User: How does this nanobody sit on its target, the putative sulfurtransferase DsrE?

Target: MAKLGILLTLGPFQFENWETASNVANAALDKGHEVQMFFYLDGVYNPIKCQTFPDWSVLPKDRFAELVKKGANIIACGVCVNARGLEKGKDYIDGVTVGGLPDFAQIMSEVDSLVTL

Starting nanobody: QVQLQESGGGLVQPGSSLRLSCAASGFTFSDYTMHWVRQAPGKGPEWVSIIFPYPGIINYATSVKGRFSISRDNPSKTLYLQMNSLRPEDSAVYYCARPAGIFIVRIKGGDFAYRGQGTQVTVSS

Model: Its CDR3 runs alongside a target strand, with backbone hydrogen bonds from binder I102 and F103 to target T116, V105 to L114, and I107 and K108 to D112. In CDR2, binder I50, F52, Y54 and I57 cover a largely hydrophobic patch that includes target L7, Y40, F104 and M108. Numbering is sequential along each chain, not an antibody scheme. All structures and binding outcomes here are predictions, with nothing measured.

User: What does V105→I do in the binder's CDR3?

Model: This candidate is predicted to bind better and becomes the template, the design that further substitutions build on. Isoleucine keeps valine's backbone hydrogen bond with target L114, while binder Y54 loses contact with target L41. Both side chains are beta-branched and suit a strand. The extra carbon may bury more surface, but the contacts don't explain the gain.

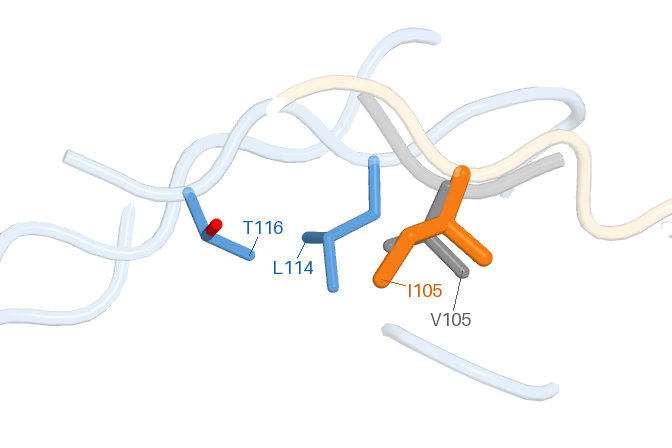
Binder V105→I near target L114 and T116, with the old side chain gray, the new one orange and target residues blue. In every panel, a dashed line is a polar contact in that particular model; the text counts only contacts that most of the models share.

User: And F103→Y, in the same loop?

Model: Predicted affinity is about the same, so the template keeps F103. Either residue pairs its backbone with target T116. Tyrosine preserves the aromatic ring, and its hydroxyl finds no new partner.

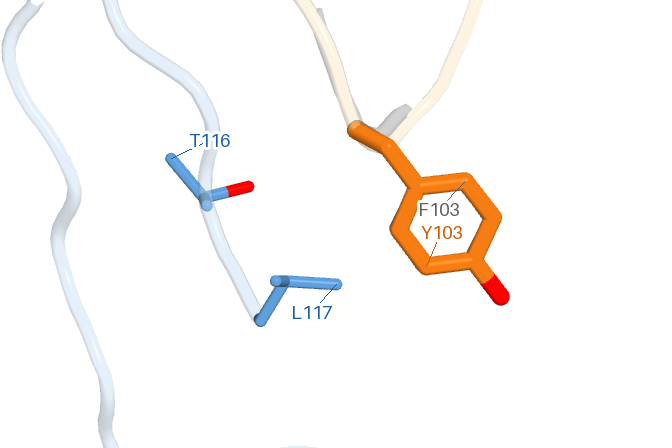
Binder F103→Y beside target T116 and L117.

User: What about I107→D, further along CDR3?

Model: Predicted affinity falls sharply. In the template, I107 lies against target M108, V111, D112, S113 and L114, and bonds to the D112 backbone. With aspartate, the nanobody has no reliable modelled placement. A likely cause is the loss of hydrophobic surface, combined with a negative charge arriving near target D112.

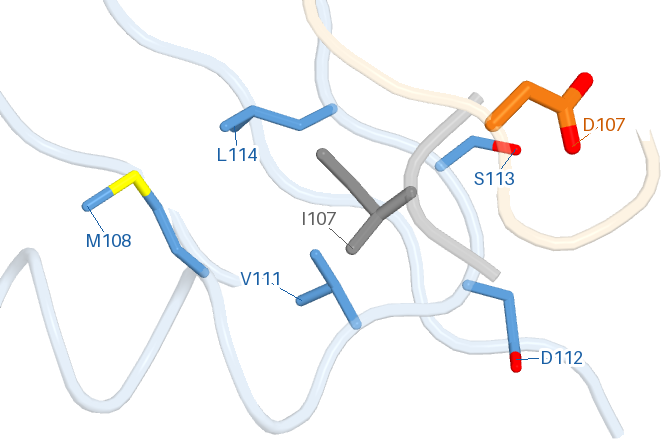
Binder I107→D with target M108, V111, D112, S113 and L114.

User: How does I107→L compare with the template?

Model: It is expected to bind about equally well, and I107 stays. Leucine retains the backbone bond to target D112 and the packing against M108 and L114, but no longer packs against V111, D112 or S113. Binder I50 also loses touch with target M108. This suggests that covering the hydrophobic residues matters more at position 107 than the exact branching.

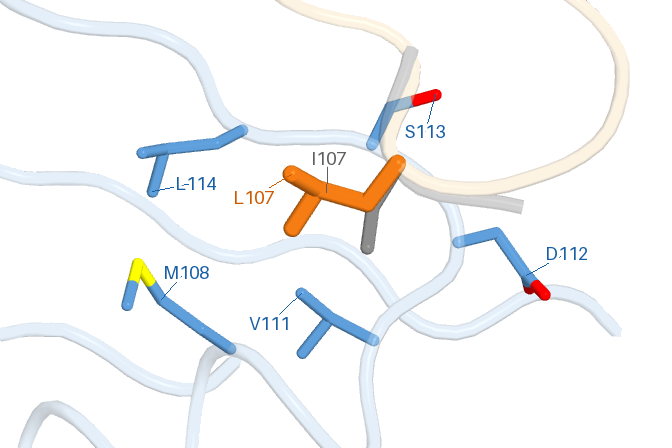
Binder I107→L among target M108, V111, D112, S113 and L114.

User: What happens with F103→L?

Model: The candidate is a far poorer predicted binder. F103 pairs with the backbone of target T116, whereas the leucine variant cannot be positioned with confidence. Leucine could make the same bond, so that contact doesn't explain the loss. Since tyrosine is tolerated, an aromatic ring may help support the loop's shape.

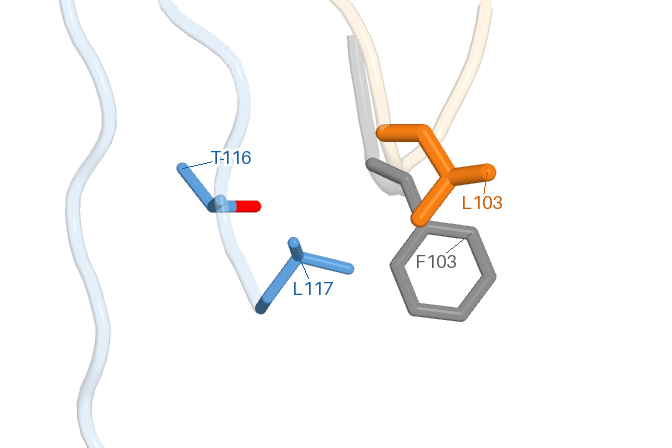
Binder F103→L next to target T116 and L117.

User: And I105→W?

Model: That is expected to reduce affinity greatly. I105 bonds to the backbone of target L114, but no dependable arrangement emerges with tryptophan. Valine and isoleucine both fit here, so the bulky indole probably crowds the place where the strands meet.

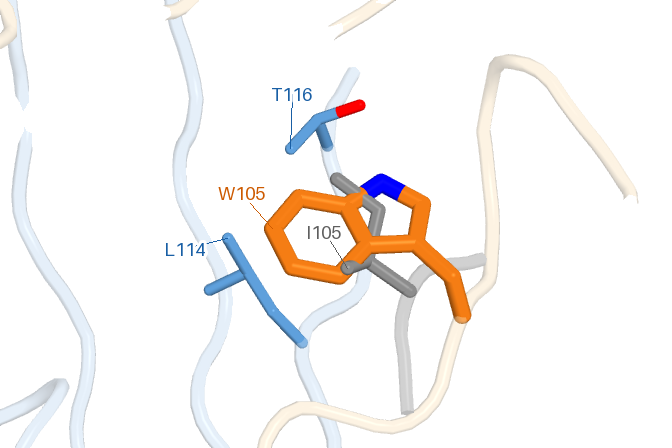
Binder I105→W near target L114 and T116.

User: In CDR2, what does I57→L do?

Model: Predicted affinity rises, and L57 joins I105 in the template. Like isoleucine, leucine rests against target L7, Y40 and F104, and binder Y54 now regains its contact with target L41. Moving the branch one carbon outward may give a more comfortable fit on the same hydrophobic patch.

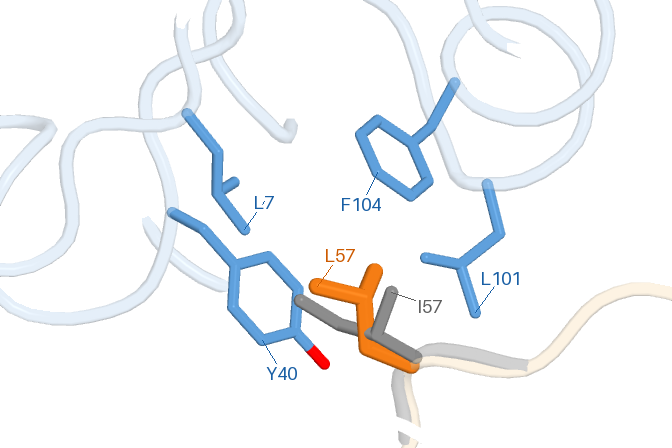
Binder I57→L with target L7, Y40, L101 and F104.

User: What about I50→R, at the start of CDR2?

Model: This candidate is predicted to bind far worse. I50 touches M108 on the target helix, and with arginine the binding geometry becomes uncertain. A long, charged side chain is probably costly to bury against methionine, although its size and charge can't be separated here.

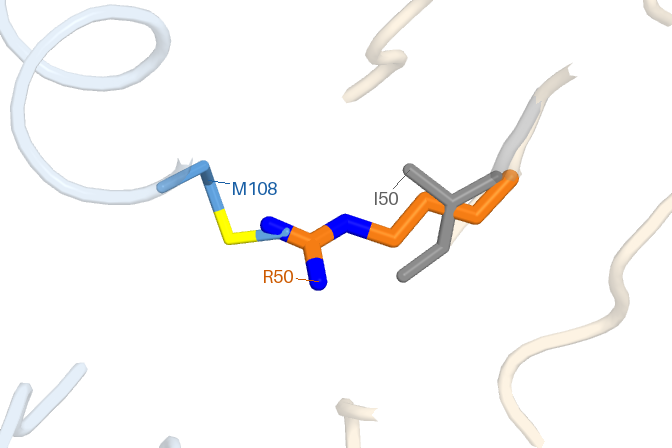
Binder I50→R near target M108, with the variant laid onto the template's pose.

User: How does F103→Y fare now that the template carries L57?

Model: Again, predicted affinity hardly moves, and F103 remains. The backbone bond with target T116 persists, so the two aromatic residues look interchangeable with either isoleucine or leucine at binder position 57.

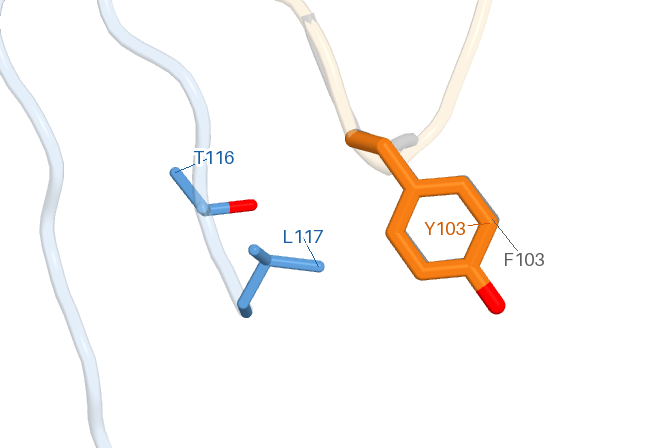
Binder F103→Y alongside target T116 and L117.

User: What does R106→F do in CDR3?

Model: It is expected to leave affinity roughly unchanged, so the template keeps R106. Arginine only grazes target D112 and S113, while phenylalanine packs against M108, V111, S113 and L114 and pairs with the L114 backbone. Binder Y54 gains a hydrogen bond to target T116, and binder N59 and I105 gain packing on target M108 and L114, respectively.

However, binder I102 loses its bond to target T116, and binder I107 loses both its backbone bond to target D112 and its contact with M108. The loop seems to rearrange, trading old interactions for new ones without a net benefit.

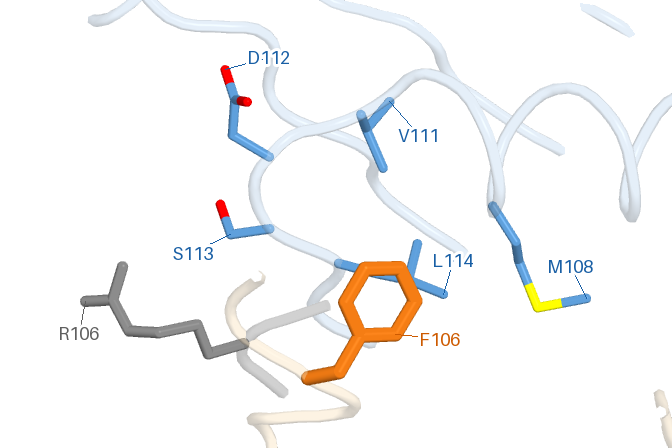
Binder R106→F with target M108, V111, D112, S113 and L114.

User: And L57→Q, in CDR2?

Model: Predicted affinity drops steeply. Leucine sits against target L7, Y40 and F104, while the glutamine variant finds no convincing position. Glutamine is of similar size, which points to polarity as the problem: its amide would probably give up water without finding good partners on this patch.

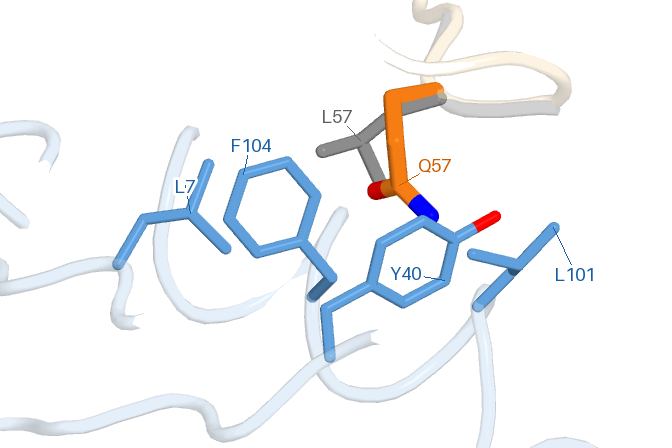
Binder L57→Q laid onto the template's pose, near target L7, Y40, L101 and F104.

User: What about R106→K?

Model: The candidate is predicted to bind much like the template, which stays as it is. Lysine keeps the positive charge and, like arginine, only brushes target D112 and S113. With phenylalanine also tolerated, this position appears undemanding.

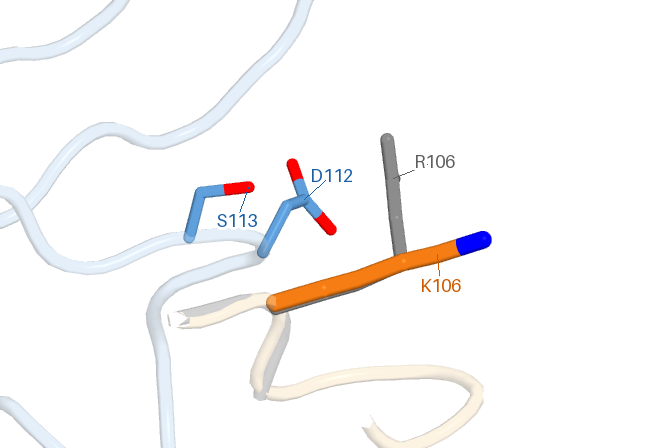
Binder R106→K beside target D112 and S113.

User: How does F103→P turn out?

Model: It is expected to be a much weaker binder. The template's backbone pairing with target T116 gives way to a complex too uncertain to interpret. Proline has no amide hydrogen to donate and restricts the backbone, both awkward for strand pairing. Yet leucine also fares badly, so losing the aromatic ring may be enough.

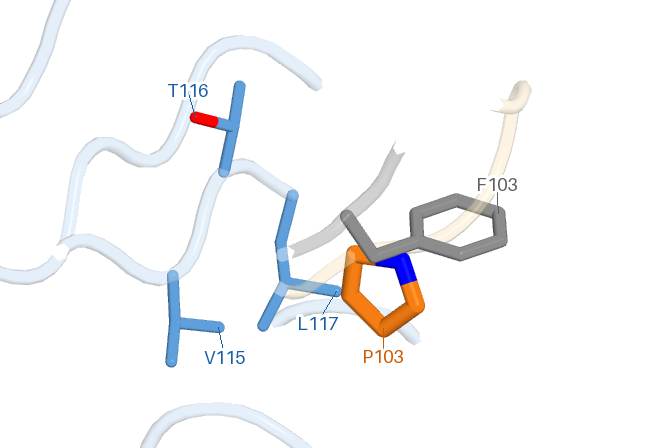
Binder F103→P with target V115, T116 and L117.

User: And I107→E?

Model: This substitution is predicted to weaken binding greatly. Isoleucine packs against target M108, D112, S113 and L114 and bonds to the D112 backbone, whereas glutamate merely skims D112 and S113. Binder F52 also loses target L114, and binder I102 loses its bond to T116. New contacts from binder Y54, N59 and I105 to target T116, M108 and L114, respectively, don't compensate. Together with aspartate and leucine, this suggests that the site needs a hydrophobic side chain and rejects an acidic one.

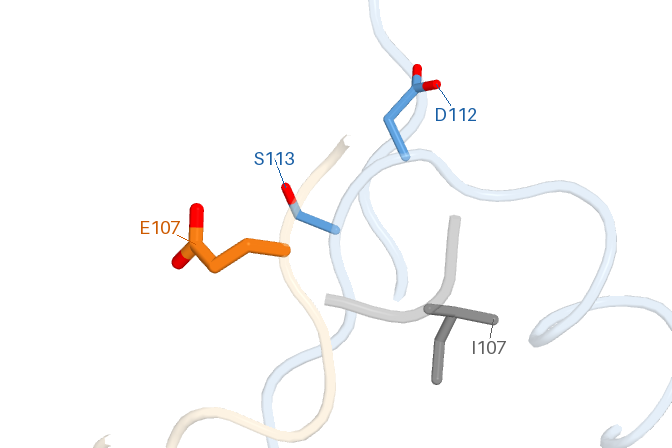
Binder I107→E near target D112 and S113, with the old binder laid onto the new pose.

User: What does F52→L do in CDR2?

Model: It is expected to enhance affinity, and L52 enters the template. Phenylalanine touches target L7, F104, M108, L114 and T116, while leucine keeps only F104 and L114. Binder Y54 loses target L41, and binder I107 loses target M108.

Meanwhile, binder N59 recovers its starting hydrogen bond to the target A105 backbone and its packing on M108, and adds a hydrogen bond to S109. The smaller side chain may let CDR2 settle more favorably against the helix.

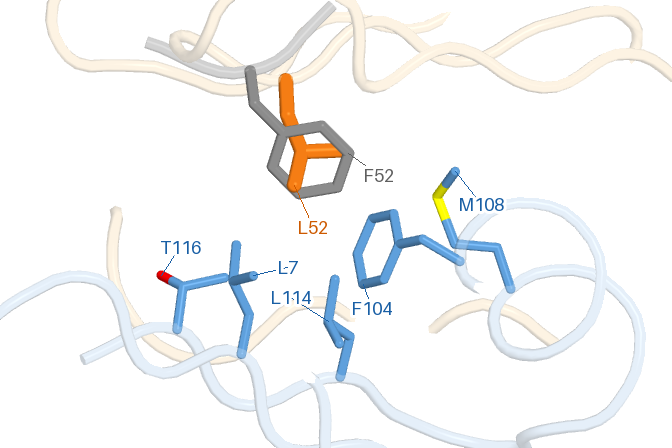
Binder F52→L among target L7, F104, M108, L114 and T116.

User: What about L52→R?

Model: The candidate is a much poorer predicted binder, so L52 stays. Leucine lies against target F104 and L114, but arginine leaves the nanobody without a trustworthy placement. A site that accepts phenylalanine and leucine probably offers little to offset a buried charge.

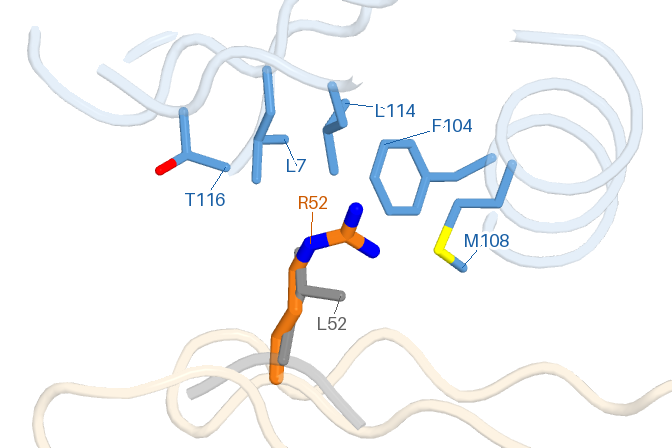
Binder L52→R laid onto the template's pose, with target L7, F104, M108, L114 and T116.

User: Which design comes out best overall?

Model: The one carrying F52→L, I57→L and V105→I. It is predicted to bind far better than the starting nanobody, and its interface is modelled with confidence.

Final nanobody: QVQLQESGGGLVQPGSSLRLSCAASGFTFSDYTMHWVRQAPGKGPEWVSIILPYPGLINYATSVKGRFSISRDNPSKTLYLQMNSLRPEDSAVYYCARPAGIFIIRIKGGDFAYRGQGTQVTVSS

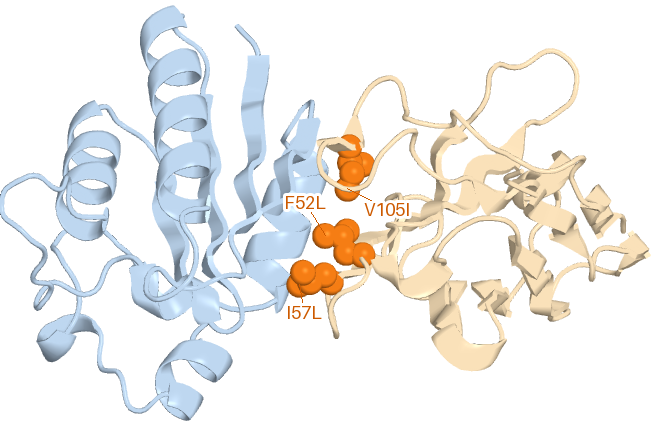
The final complex, with the target pale blue, the binder pale orange and the substituted side chains L52, L57 and I105 as orange spheres.

User: So what does this target want from a binder?

Model: The predictions favor a CDR3 that pairs its backbone with target D112, L114 and T116. Side chains matter even where the contact runs through the backbone: binder position 103 prefers an aromatic ring, and 105 a compact, beta-branched residue, with isoleucine ahead of valine. Position 107 suits isoleucine or leucine, while 106 accepts arginine, lysine or phenylalanine.

In CDR2, they favor medium-sized hydrophobic side chains over target L7, Y40, F104, M108 and L114, with isoleucine at binder position 50 and leucine at 52 and 57. Binder Y54, P55 and N59, along with K108 in CDR3, also contribute modelled contacts, though no candidate tests them.

The predictions argue against arginine at binder positions 50 and 52, glutamine at 57, leucine or proline at 103, tryptophan at 105 and acidic residues at 107. Every gain in predicted affinity here comes from reshaping a hydrophobic side chain while keeping it hydrophobic.